# Reading a nanobody interface on ribosomal protein uS15

The starting design is a nanobody (VHH) that sits against a mostly helical face of small ribosomal subunit protein uS15 from Aster yellows witches'-broom phytoplasma. All structures and outcomes here are computed predictions, assessed at the interface, rather than measurements.

Target sequence: MALTKEQKQEIIKQNSHFAKDTGSSEVQIAILSAEIKQLSEHLKQHPHDFHSKRGLFMKNSKRRNLVKYLANQN

Starting binder: QLQLQESGPGLVKPSETLSLTCTVSGGSISGRGRAWSWIRQPPGKGLEWIGHIVVRLFTDYNPSLENRVTISVDTSKNQFSLKLSSVTAADTAVYYCARAVYDADGDTVVDYRGQGTLVTVSS

Here is the predicted structure of the unmutated complex.
Amino acid sequence: MALTKEQKQEIIKQNSHFAKDTGSSEVQIAILSAEIKQLSEHLKQHPHDFHSKRGLFMKNSKRRNLVKYLANQN
Amino acid sequence: QLQLQESGPGLVKPSETLSLTCTVSGGSISGRGRAWSWIRQPPGKGLEWIGHIVVRLFTDYNPSLENRVTISVDTSKNQFSLKLSSVTAADTAVYYCARAVYDADGDTVVDYRGQGTLVTVSS
């Protein structure tokens, strides 16, 4: 389930305080986290929507990789 | 060396909220890309992951508990906390706080864990 343009812009604004060298990764994590939450709620009501289930898996994988990248930037 | 220590009441009455705090020393809780986790082990059973927080980014909870669990952080005290509402005898367990990092395969791996604290839910 995709966020609207307005939802994404609000997330970017709320996360603009992160450091310049990692800010895009932290913004991407915040966007992914909102998308994962929406998709998880959708799947509670539609447990056989396998397109959305695959999307959730892919978003979780991308988020985990970005978190790992941030851990290595120290 | 990083150390984690659980604290909180060892006895909680049914229907009340279990509340624990993990104090982190020898390192900062604010480090990026770390997952600060709560795990429990009921008597005679295996470990059960409760959830974790990646500070300032997101929380993830075990789906079986997510309606009752809150994990929060206080960076000024270098602490993170667990609240588990509406407890029953099934919530009696040894509770551990832990730090996890992501491995090469993208799975979380605990690298530091507290000694654990027993919480008993009883009338």

Numbering runs sequentially along each chain, without an antibody scheme. In the binder's CDR2, Leu57 rests against target Glu26 and Ile29, Phe58 lies across target Ile29, Arg63 and Val67, and Asp60 forms a salt bridge with target Arg63. In CDR1, Arg32 pairs with target Glu26, hydrogen bonds to target Thr22 and leans on target Leu70.

From CDR3, Tyr102 covers target Arg64 and Val67, while Gly106 makes a backbone hydrogen bond to that arginine. Framework Glu66 adds a salt bridge to target Lys44. Each mutant is built on and compared with the best design so far, called the reference.

## The CDR2 contact around target Ile29

Introducing Phe58His into the binder lowers its predicted affinity. The phenyl ring lies against target Ile29, Arg63 and Val67, whereas the histidine mutant cannot be placed reliably. A smaller, more polar ring plausibly suits this largely nonpolar patch less well.

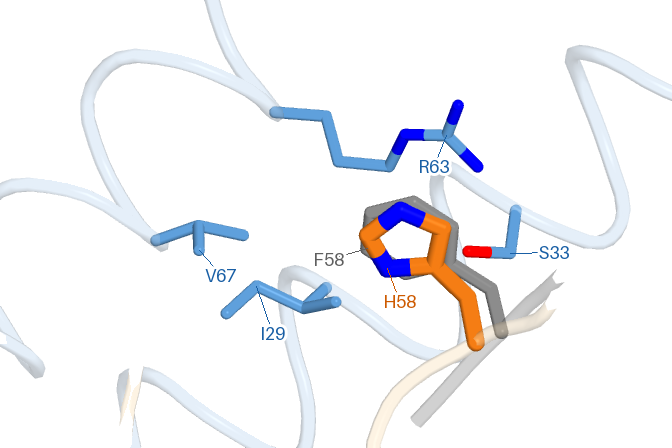
Phe58His is shown with the old side chain in gray, the new one in orange, and target Ile29, Ser33, Arg63 and Val67 in blue. Only one of the repeated predictions is pictured each time, with dashes for its possible hydrogen bonds; the text counts only contacts that most of the models share.

After Phe58Ile, the computed affinity is lower, again without a dependable binding geometry. Isoleucine is hydrophobic but branched and shorter, which suggests that spanning target Ile29, Arg63 and Val67 takes a particular shape as well as a greasy surface.

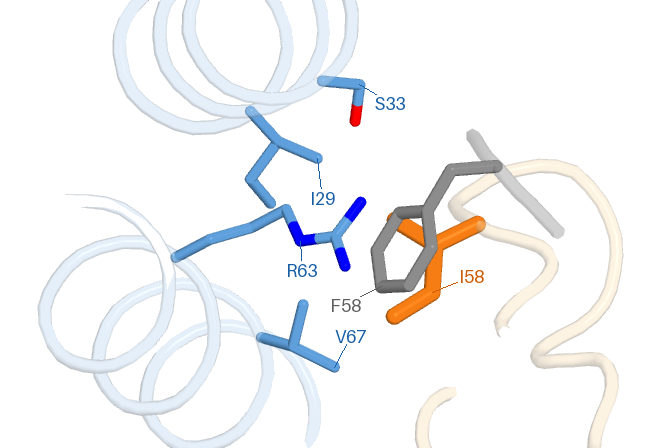
Phe58Ile is shown beside target Ile29, Ser33, Arg63 and Val67.

With Phe58Trp in place, modelled binding is weaker than for the reference. The mutant's placement is uncertain, so its contacts cannot be read, but the larger indole may not fit where the phenyl ring does. Aromatic character alone seems insufficient, and Phe58 stays.

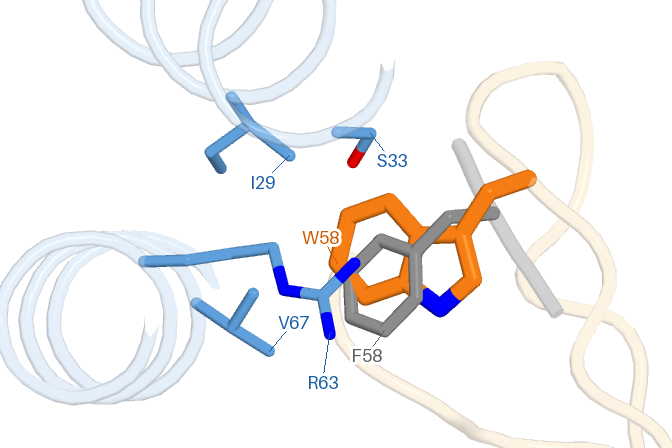
Phe58Trp appears with target Ile29, Ser33, Arg63 and Val67.

Here's the deal with the Leu57Gly mutant: it is predicted to bind worse. Glycine removes the side chain that rests on target Glu26 and Ile29, and no convincing bound arrangement emerges. Lost packing and a floppier CDR2 are both reasonable explanations.

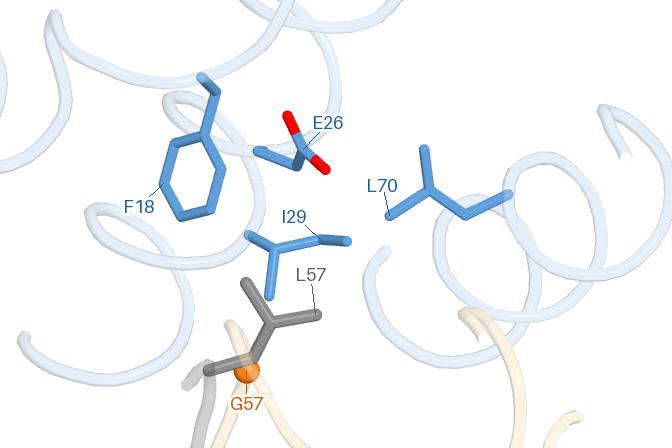
Leu57Gly is laid onto the reference pose, with target Phe18, Glu26, Ile29 and Leu70.

## Facing target Arg64 and Arg63

For predicted binding, Gly106Ser is strongly beneficial. Glycine's backbone hydrogen bond to target Arg64 gives way to a glancing contact from serine, so the contacts do not explain the gain. One possibility is that a residue less flexible than glycine steadies CDR3. This mutant becomes the reference.

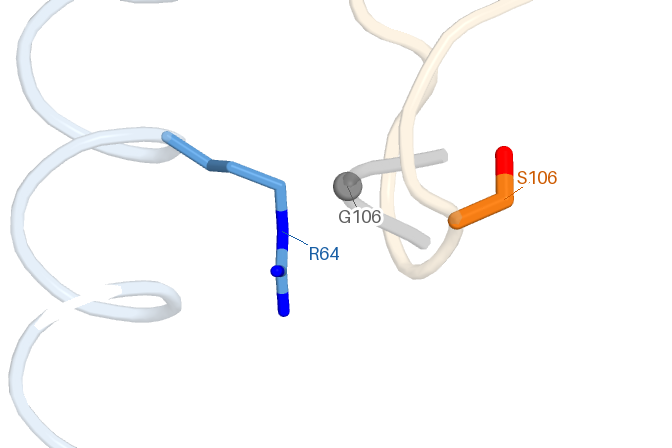
Gly106Ser is shown next to target Arg64.

Introducing Asp60Tyr sharply lowers the expected affinity. Aspartate pairs its negative charge with target Arg63, while neutral tyrosine only grazes it. Elsewhere, binder Arg32 gains a backbone hydrogen bond to target Asn74, and binder Glu66 no longer sits close to the like-charged target Glu41. Neither change compensates, which suggests that the salt bridge matters a good deal.

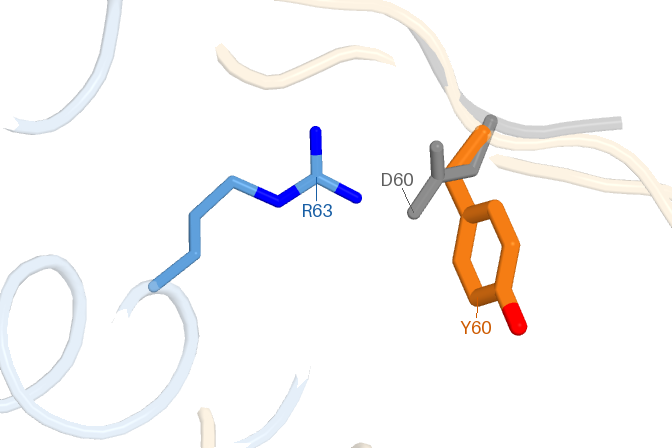
Asp60Tyr is shown next to target Arg63.

## CDR1 and the target's C-terminal end

After Gly31Ser, the predicted affinity is higher. Glycine has no consistent target contact, whereas serine brushes target Asn74, and neighbouring binder Arg32 gains a backbone hydrogen bond to that same residue. Serine may help by favoring a suitable loop shape, since its own contact is so light. It is carried forward alongside Ser106.

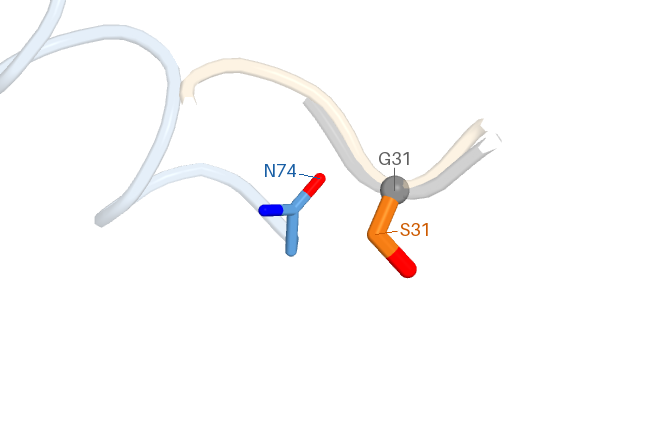
Gly31Ser appears with target Asn74.

With Gly33Leu in place, computed binding is much weaker than for the reference. Glycine just reaches target Val67 and Ala71, and the leucine mutant has no trustworthy placement. The loop probably passes too near the helix for added bulk, or needs a backbone shape that glycine adopts most easily.

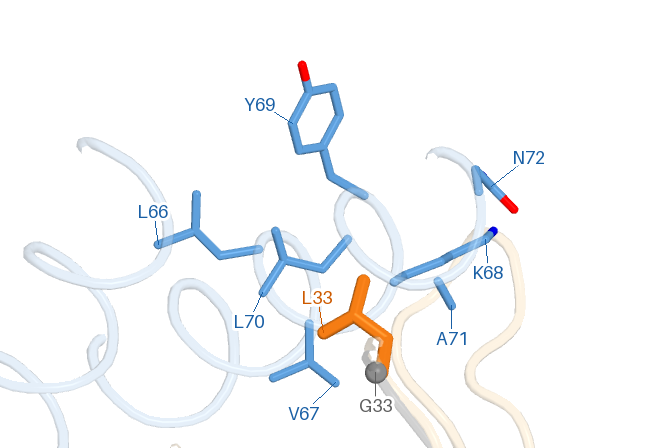
Gly33Leu is overlaid on the reference pose, beside the target stretch from Leu66 to Asn72.

## CDR3 near target Arg64 and Lys68, with CDR1 position 34

As for the Asp105Glu mutant, it is predicted to bind about the same. Aspartate only skims target Arg64, and the longer glutamate finds no steady partner. The charge is conserved and there seems little contact to lose. The reference keeps Asp105.

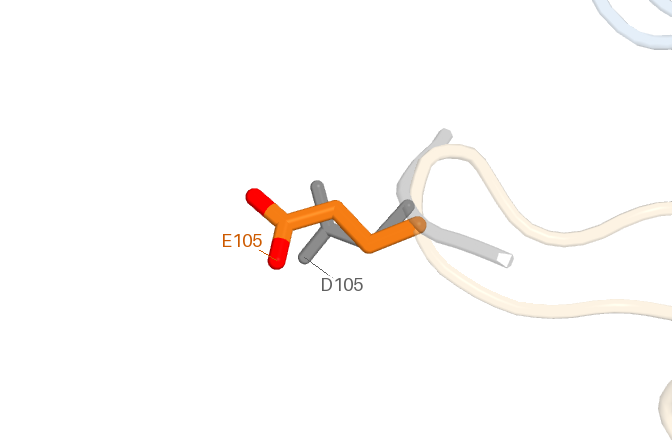
Asp105Glu is shown with no target residue close enough to draw.

For modelled binding, Ser106Glu makes little difference. Both residues touch target Arg64 only lightly, and the new negative charge forms no salt bridge. Binder Leu57 picks up packing against target Phe18 without evident benefit. Ser106 stays, though the tie fits the idea that replacing glycine matters more here than the particular side chain.

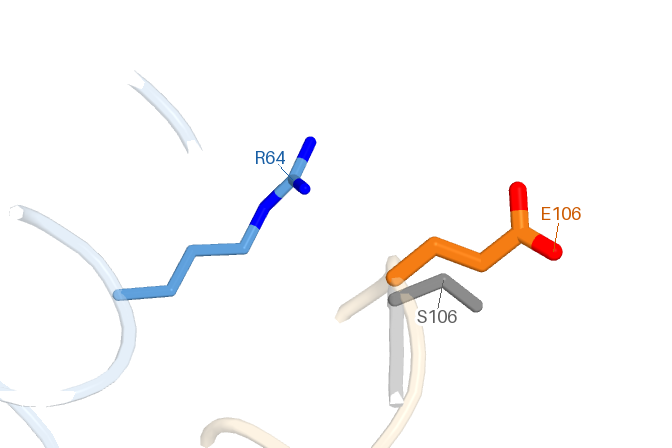
Ser106Glu appears beside target Arg64.

Introducing Arg34Tyr and Ala104Asp together raises the predicted affinity. Binder position 34 remains in marginal contact with target Ala71 and Asn74. At 104, alanine's faint contacts with target Arg64, Asn65 and Lys68 are replaced by a salt bridge from aspartate to Lys68. That charge pair is a plausible contributor, but neither substitution is tested alone. Both enter the reference.

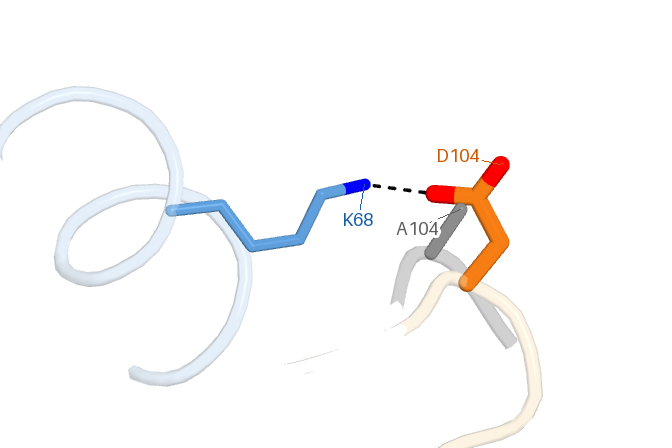
Ala104Asp is shown with target Lys68.

After Tyr34Arg and Asp103Thr, the computed affinity is about the same. The restored arginine grazes target Ala71 and Asn74 as tyrosine does. Binder Asp103 lightly touches target Arg64 and Lys68, while threonine makes a backbone hydrogen bond to Arg64.

Meanwhile, binder Arg32 trades its salt bridge with target Glu26 for a hydrogen bond to the backbone of target Gln73, and binder Glu66 comes close to target Glu41. Gains and losses may cancel, so this does not settle what Tyr34 contributes. The reference keeps Tyr34 and Asp103.

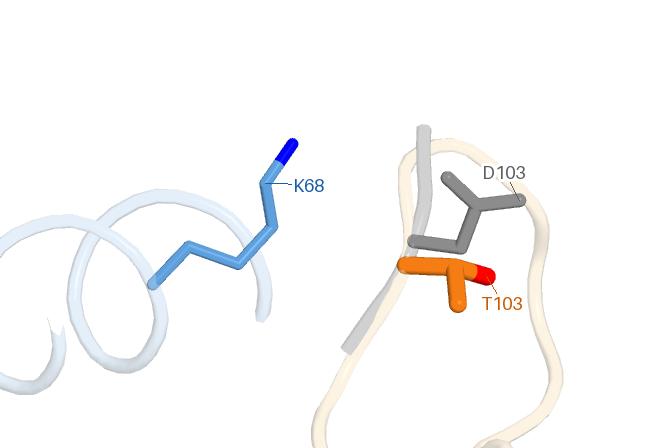
Asp103Thr is shown with target Lys68.

## Around target Leu70 and Ala71

With Gly33Ala and Leu57Gly in place, predicted binding is far weaker than for the reference. Beforehand, binder Gly33 skims target Val67, Leu70 and Ala71, and binder Leu57 covers target Glu26 and Ile29. The double mutant cannot be positioned with confidence. Leu57Gly is already unfavorable alone in the starting design, so alanine's share of the loss is unclear.

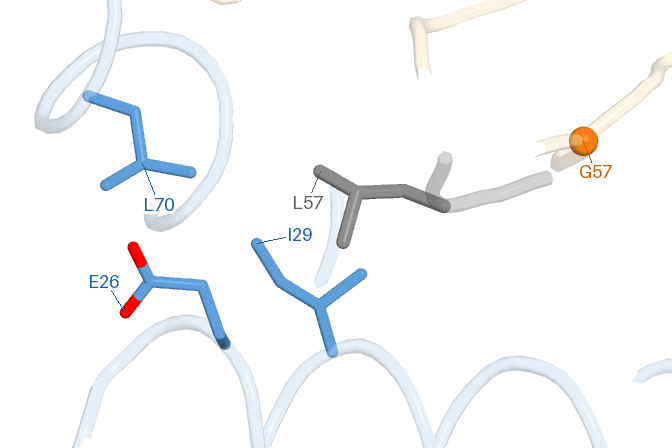
Leu57Gly from the double mutant is laid onto the reference pose, with target Glu26, Ile29 and Leu70.

Here's how the Gly33Val mutant comes out: it is expected to bind worse. Valine turns glycine's light touch into real packing against target Leu70 and Ala71. However, binder Arg32 loses both its salt bridge to target Glu26 and its backbone hydrogen bond to target Asn74, and binder Glu66 approaches the like charge of target Glu41. As with leucine, a side chain here seems to disturb how CDR1 sits, and the local packing does not repay that cost.

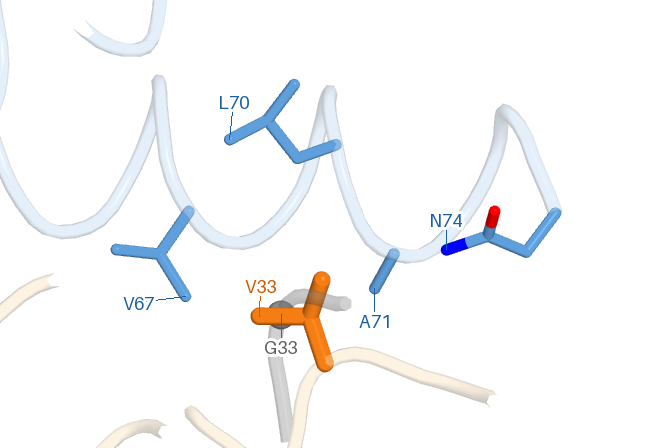
Gly33Val appears among target Val67, Leu70, Ala71 and Asn74.

For computed binding, Val101Leu is essentially neutral. This CDR3 valine has no persistent target contact, and the longer leucine only just reaches target Ala71, presumably burying too little surface to matter. Val101 stays.

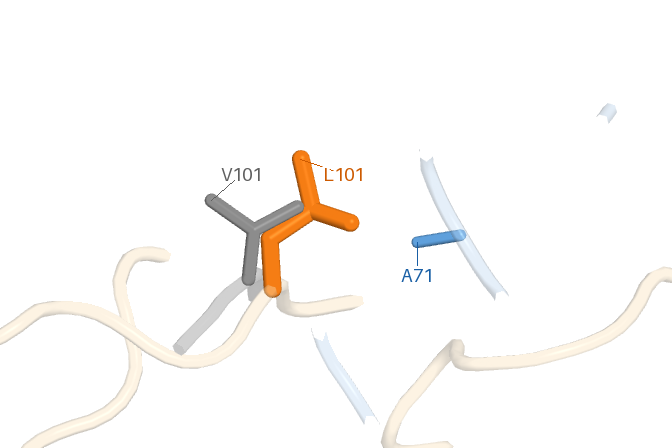
Val101Leu is shown near target Ala71.

## The binder residues facing target Glu26

Introducing Arg32Asp greatly lowers the predicted affinity. Arginine provides the salt bridge to target Glu26 and a backbone hydrogen bond to target Asn74. In the mutant the binder shifts, and aspartate instead lies against target Asn60 and makes a backbone hydrogen bond to target Arg64. The charge reversal likely turns attraction to Glu26 into repulsion, which would explain the move.

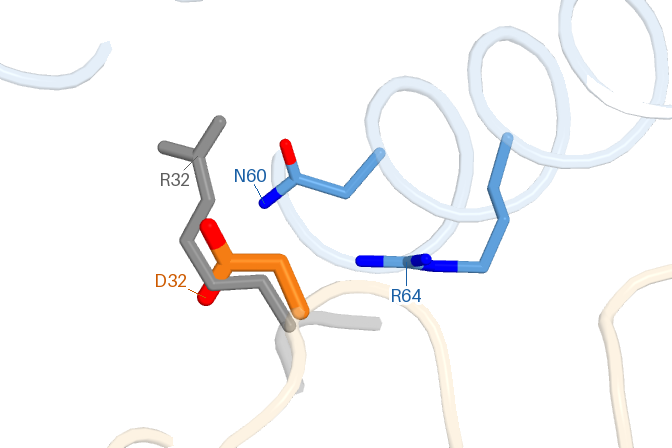
Arg32Asp is shown with the old binder laid onto the new pose, beside target Asn60 and Arg64.

After Leu57Val, the modelled affinity is much lower. Valine still sits against target Glu26 and Ile29, so the contact partners do not account for the drop. Its shorter reach and branching near the backbone may give a poorer fit, consistent with glycine also falling short of leucine.

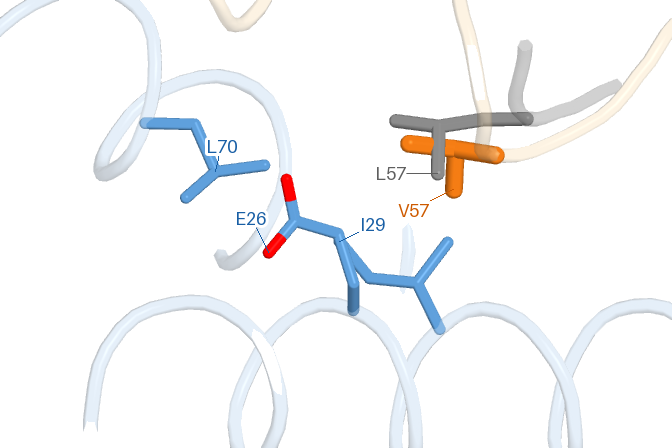
Leu57Val appears with target Glu26, Ile29 and Leu70.

## The interface as a whole

The best design carries Gly31Ser, Arg34Tyr, Ala104Asp and Gly106Ser. It is predicted to bind far better than the start, with moderate confidence in the modelled interface.

Final binder: QLQLQESGPGLVKPSETLSLTCTVSGGSISSRGYAWSWIRQPPGKGLEWIGHIVVRLFTDYNPSLENRVTISVDTSKNQFSLKLSSVTAADTAVYYCARAVYDDDSDTVVDYRGQGTLVTVSS

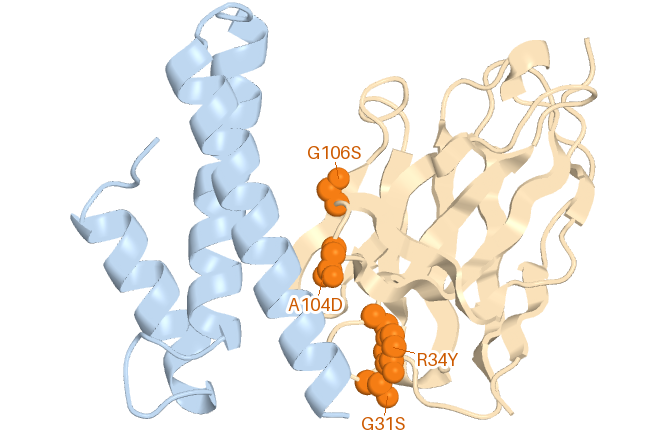
The whole final complex shows the target in pale blue and the binder in pale orange, with side chains that differ from the start as orange spheres.

The predictions favor a closely fitted hydrophobic center: leucine at binder position 57 and phenylalanine at 58, over target Ile29 and Val67. Binder Tyr102 extends the packing across target Arg64, Val67 and Lys68, although no mutant tests it.

Around that center they favor complementary charges, with binder Arg32 facing target Glu26 and binder Asp60 facing target Arg63. Binder Asp104 and Glu66 pair with target Lys68 and Lys44 respectively, though the former is tested only alongside Tyr34 and the latter is never varied.

In the binder's loops, the models prefer serine over glycine at 31, serine or glutamate over glycine at 106, and glycine at 33, while conservative swaps at 101 and 105 matter little. They argue against reshaping 57 or 58, adding bulk at 33, reversing the charge at 32 and giving up the acid at 60.